# Antibody design against a Pseudoalteromonas LprI domain

The target is a Pseudoalteromonas protein containing a lysozyme inhibitor LprI N-terminal domain, and the sequence here may cover only part of it. The binding site combines the faces of several helices with their adjoining loops. All structures and binding outcomes below come from computation, and none has been measured.

Target: MMLSIFLIASLSADFHLAGKTSAGLILCENLNNKATLEKIKEYSKLYNELNSYLSSELESNSDLSNRFYSAQVDFINSFENADKDKSLDESLLTTEKCQIHINKANQLIKKFQ

Starting antibody Fv: VH: EVQLVQSGAEVKKPGASVKVSCKASGYTFTSYRIYWVRQAPGQGLEWIGEINPGDGYTNFNEKFKSRATLTVDTSTSTAYLELSSLRSEDTAVYYCARGFDMAYWGQGTLVTVSS VL: DIQMTQSPSSLSASVGDRVTITCKASQNNFLLFAWFQQKPGKAPKGLIRSASELESGVPSRFSGSGSGTDFTLTISSLQPEDFATYYCQQRYNRILTFGQGTKVEIK

Residues are numbered sequentially along each chain, without an antibody numbering scheme. Binder residues are labelled heavy or light. Each variant is built on, and compared with, the current lead, which is initially the starting design.

## The surroundings of target N30 and N33

Should the binder carry light Q27->N and light R91->S, its predicted affinity falls sharply. Light Q27 has no stable contact, whereas light R91 rests against target N30. Serine may be too small to fill that space, but the variant cannot be placed reliably on the target, so the cause is uncertain.

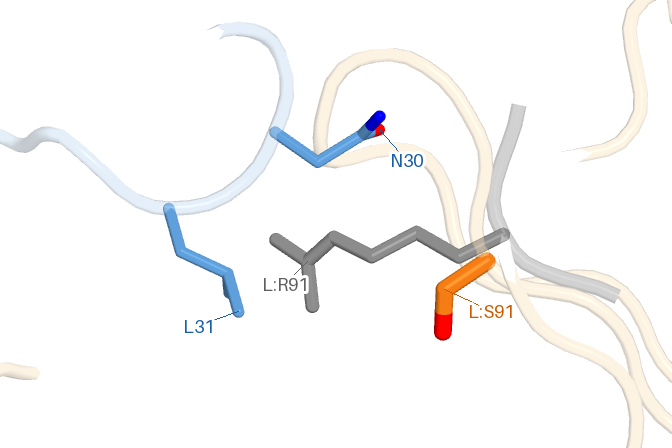
Light R91->S near target N30 and L31, with the variant overlaid on the earlier pose, the old side chain gray, the new one orange and target residues blue. In every panel, a dashed line is a polar contact in that particular model; only those that persist from model to model count as bonds in the text.

The binder is next altered by heavy Y32->L and light R91->P. Its modelled grip stays about the same, and the lead is unchanged. The leucine gives up the tyrosine's contact with target S87 and only grazes D83. Proline still lies against target N30, suggesting that light position 91 can manage without a positive charge.

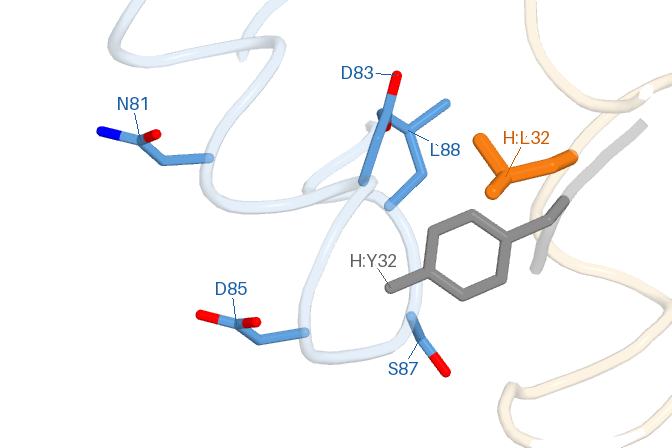
Heavy Y32->L beside target D83, D85, S87 and L88.

With heavy R33->H and heavy D55->S under evaluation, the result is a far looser predicted binder than the current lead. Heavy R33 forms a salt bridge with target E90 and hydrogen bonds to N33 and the L31 backbone. Histidine, shorter and mostly neutral, reaches only N33. The serine also drops the hydrogen bond from heavy D55 to target N33, so both mutations thin the same polar network.

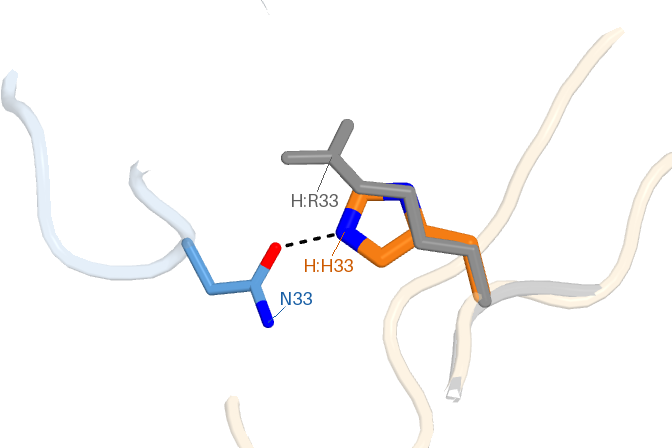
Heavy R33->H beside target N33, with the old binder overlaid on the new pose.

## The light-chain loops along the helices

The light F30->W, light R94->K variant looks like a worse binder in the model. Tryptophan keeps the phenylalanine's contacts with target Y69 and Q72 and adds V73. Lysine stays against target I40 but loses the arginine's hydrogen bonds to the E29 and N32 backbones. Arginine's branched tip can serve several carbonyls at once, which lysine's single amine does less well.

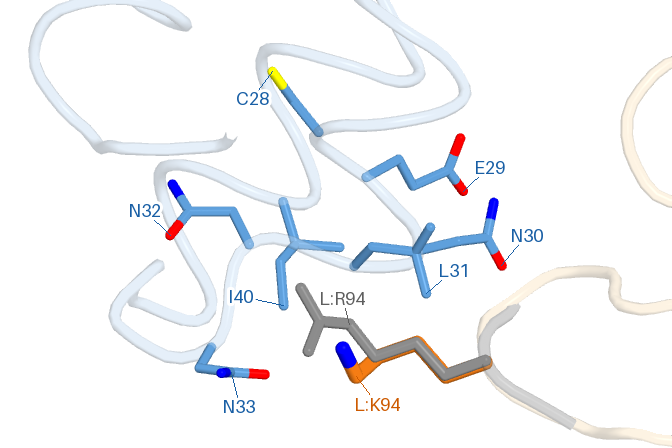
Light R94->K beside target E29, N30, N32 and I40.

Combining heavy D55->R with light F30->W compromises predicted affinity. The arginine trades a hydrogen bond to target N33 for a likely repulsion from target K34, and the salt bridge between heavy R98 and target D85 disappears. The tryptophan again reaches target V73, but that extra contact has not been enough in either pairing.

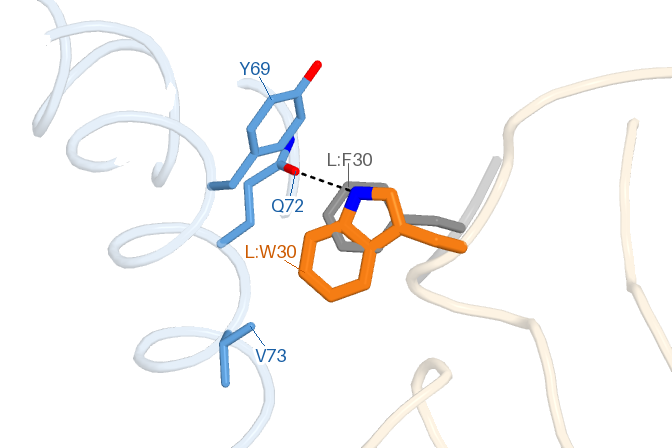
Light F30->W against target Y69, Q72 and V73.

For heavy F100->T with light R94->Y, the computed call is far worse. Heavy F100 sits among target L31, I76 and L88, a hydrophobic cluster suited to a large ring, and the smaller threonine loses I76. Tyrosine keeps target I40 but none of the hydrogen bonds made by light R94. The whole binder shifts on the target.

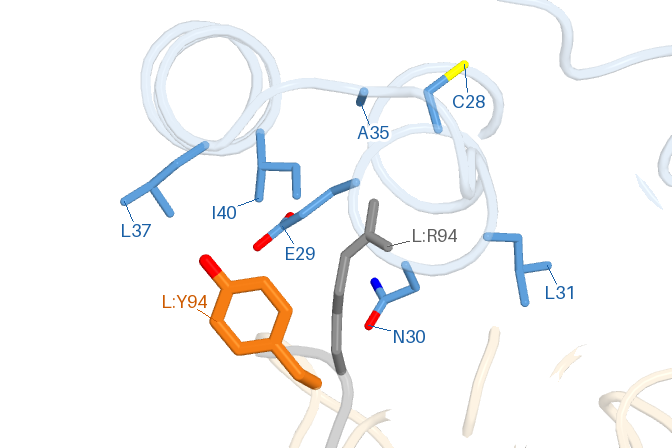
Light R94->Y near target E29, N30, L31 and I40.

Should the binder carry heavy Y104->D and light F30->V, its affinity is expected to fall. Valine no longer reaches target Y69 and Q72 and merely brushes Y47. Heavy Y104 only skims target D85, and aspartate makes no lasting contact. The missing light-chain ring is a plausible cause, though an added negative charge near target D85 could also contribute.

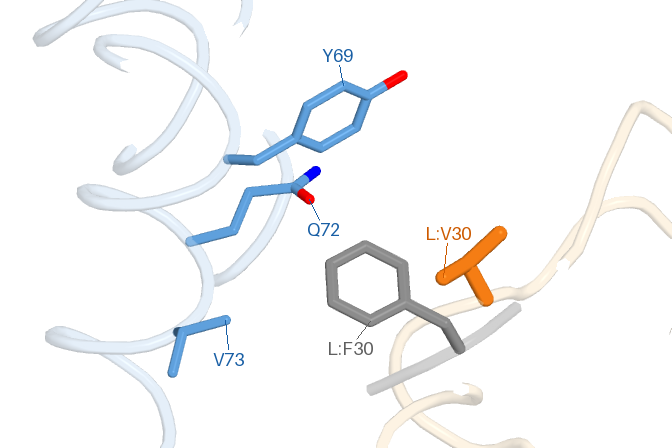
Light F30->V beside target Y69, Q72 and V73.

The binder now receives heavy Y27->S and light R94->Y. Its predicted grip is greatly loosened. Heavy position 27 has no stable target contact before or after, although it may support its own loop. The new tyrosine lies against target E29, N30 and I40 without hydrogen bonding, and heavy D55 loses its bond to target N33. Covering this surface appears to be a poor substitute for bonding to its backbone.

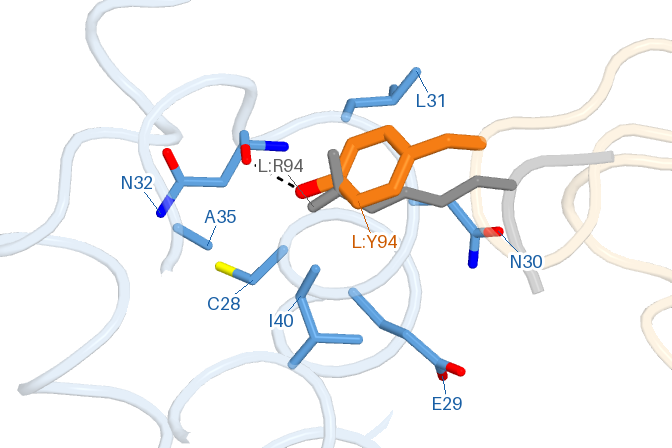
Light R94->Y against target E29, N30 and I40.

Evaluating light N28->Q with light L32->H gives a much looser binder in the model. In the lead, light L32 nestles against target I26, L27 and N30, while the backbone of light N28 bonds to target Y47. A polar histidine probably suits that largely hydrophobic patch poorly, but the variant has no dependable pose with which to check.

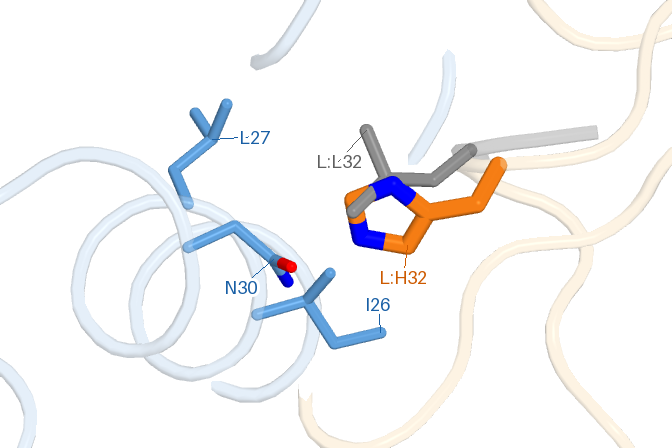
Light L32->H near target I26, L27 and N30.

## Light CDR3 and the helical faces

The heavy N52->S, light N93->W variant looks like a better binder by prediction and becomes the current lead. Light N93 only grazes target E29 and N30, whereas tryptophan spreads across I40, K41 and S44. Its broad ring can cover both the isoleucine and the lysine's hydrocarbon stem. The serine hydrogen bonds to target N33 where the asparagine bonded to E90, and heavy D101 gains a bond to target S87. Either mutation could be responsible, and both are carried forward.

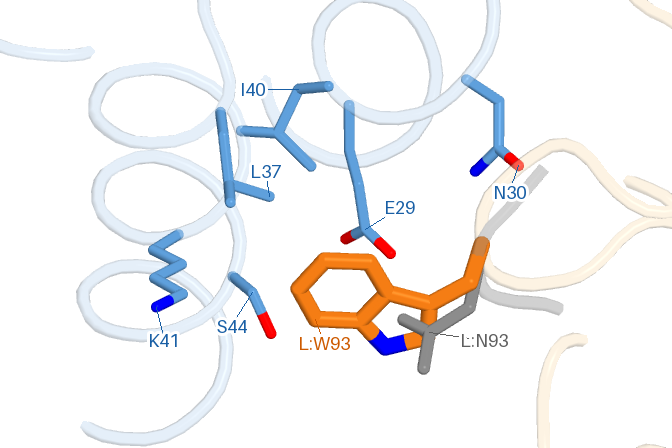
Light N93->W beside target E29, N30, I40, K41 and S44.

Introducing heavy R98->N and light L31->H severely compromises predicted affinity. In the lead, heavy R98 makes a salt bridge with target D85 and a hydrogen bond to S87, and light L31 contacts target A23, Q72 and I76. The variant removes a complementary charge and puts a polar ring on a mostly nonpolar surface. No trustworthy pose emerges to show which matters more.

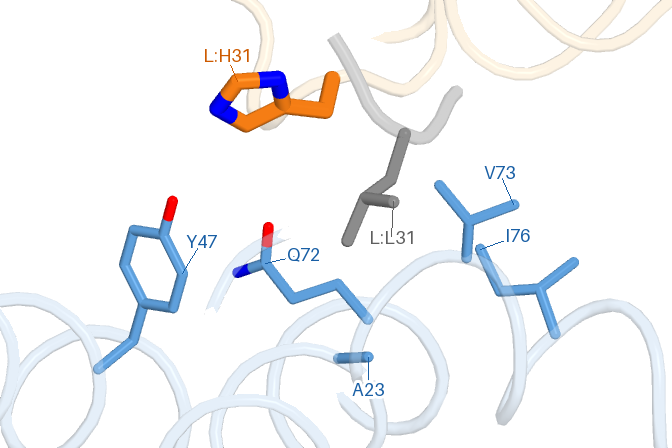
Light L31->H near target A23, Q72 and I76, with the variant overlaid on the earlier pose.

For light E53->T with light R91->L, the computed call is better, and this variant becomes the current lead with both mutations kept. Leucine holds the contact with target N30, though not L31, and like the earlier proline it is uncharged and nonpolar. Threonine only brushes target V73 and N77, where the glutamate pressed on V73. These local contacts do not explain the gain. It may come from the heavy chain settling differently, since heavy F100 now contacts and hydrogen bonds to target E90, and heavy D101 bonds to the target L88 backbone.

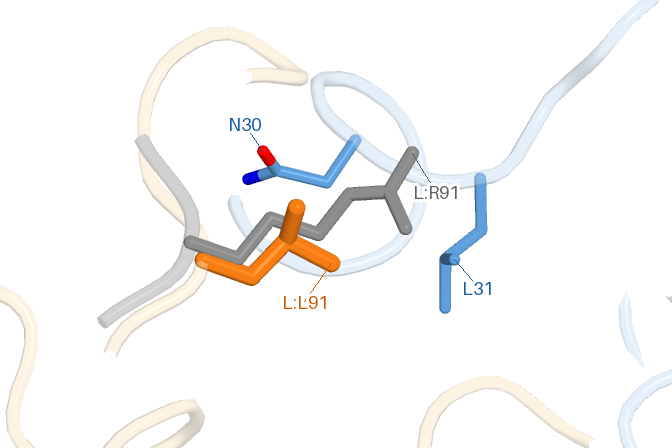
Light R91->L beside target N30 and L31.

## Heavy CDR3 and the stretch around target L88

Should the binder carry heavy G99->N and light N29->M, its predicted affinity falls. Both add contacts: asparagine bonds to the target L88 backbone, and methionine lies against target I26, which light N29 only grazed. However, heavy F100 loses its backbone bond to target E90, and heavy D101 no longer rests on L88. A side chain in place of glycine may disturb the loop's fit.

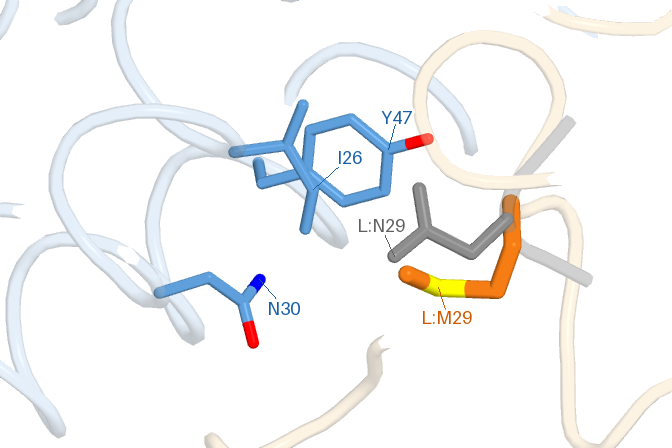
Light N29->M near target I26, N30 and Y47.

The binder is altered by heavy G99->D and light R94->K. Its modelled grip is loosened. The aspartate finds no stable partner, while heavy Y32 loses target N81 and D89 and heavy R33 loses its backbone bond to E90. Lysine bonds to the backbones of target N30 and N32 but misses C28 and E29, which the arginine reaches. Both losses echo earlier variants at these positions.

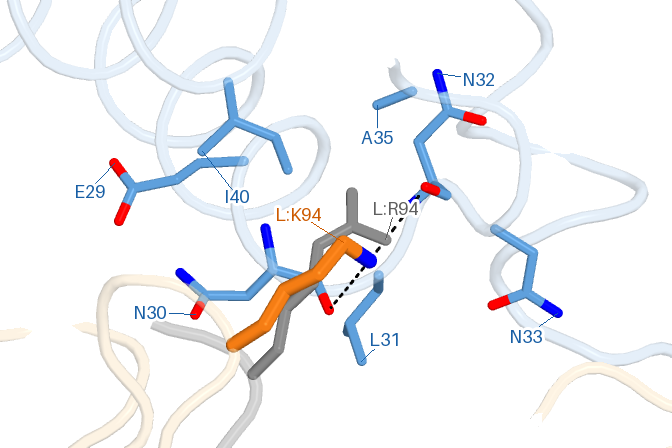
Light R94->K beside target E29, N30, N32 and I40.

The pair heavy D55->P and heavy D101->V yields a looser predicted binder than the current lead. Proline abandons target N33, and heavy R33 and heavy S52 lose their bonds to it too. Valine only skims target I76, giving up the aspartate's contact and backbone hydrogen bond with L88. Both aspartates seem to supply polar contacts that nonpolar side chains cannot replace.

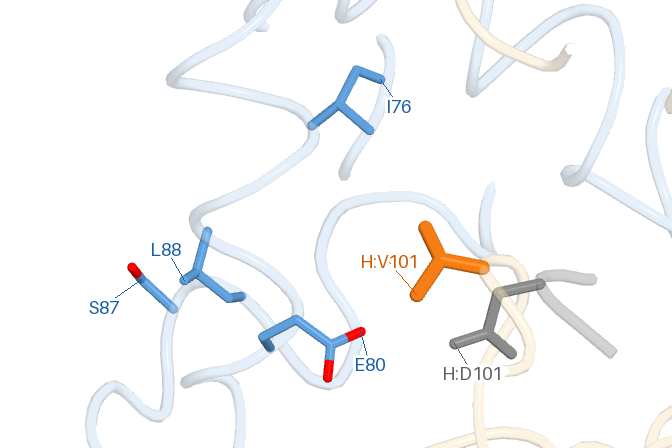
Heavy D101->V near target I76, E80, S87 and L88.

## The whole interface

The best design carries heavy N52->S, light E53->T, light R91->L and light N93->W. It is predicted to bind far better than the start, and its interface is modelled with confidence.

Final sequence: VH: EVQLVQSGAEVKKPGASVKVSCKASGYTFTSYRIYWVRQAPGQGLEWIGEISPGDGYTNFNEKFKSRATLTVDTSTSTAYLELSSLRSEDTAVYYCARGFDMAYWGQGTLVTVSS VL: DIQMTQSPSSLSASVGDRVTITCKASQNNFLLFAWFQQKPGKAPKGLIRSASTLESGVPSRFSGSGSGTDFTLTISSLQPEDFATYYCQQLYWRILTFGQGTKVEIK

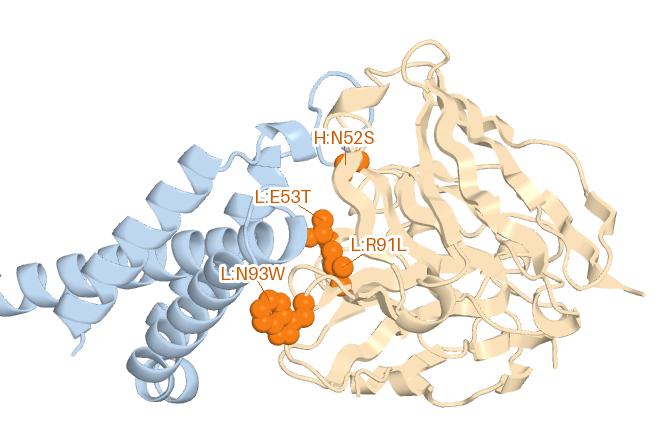
The final complex, with the target pale blue, the binder pale orange and the side chains that differ from the start as orange spheres.

## What the target wants

Because mutations come in pairs, each positional preference is an inference. The predictions favor nonpolar side chains along the helices: leucines at light 31 and 32 against target A23, I26 and L27, and phenylalanines at light 30 against Y69 and at heavy 100 among L31, I76 and L88. They also favor the pairings that bring tryptophan to light 93, over target I40 and K41, and leucine to light 91, beside N30.

The polar surfaces call for specific partners. The predictions favor arginine at light 94 for the target backbone from C28 to N32, and at heavy 33 for target E90. Heavy S52 and D55 serve target N33, heavy R98 serves S87, and heavy D101 serves the L88 backbone, with glycine retained at heavy 99.

The predictions disfavor histidine in place of the light-chain leucines, smaller side chains in place of the phenylalanines, positive charge near target K34, and added surface contact that comes at the cost of backbone hydrogen bonds.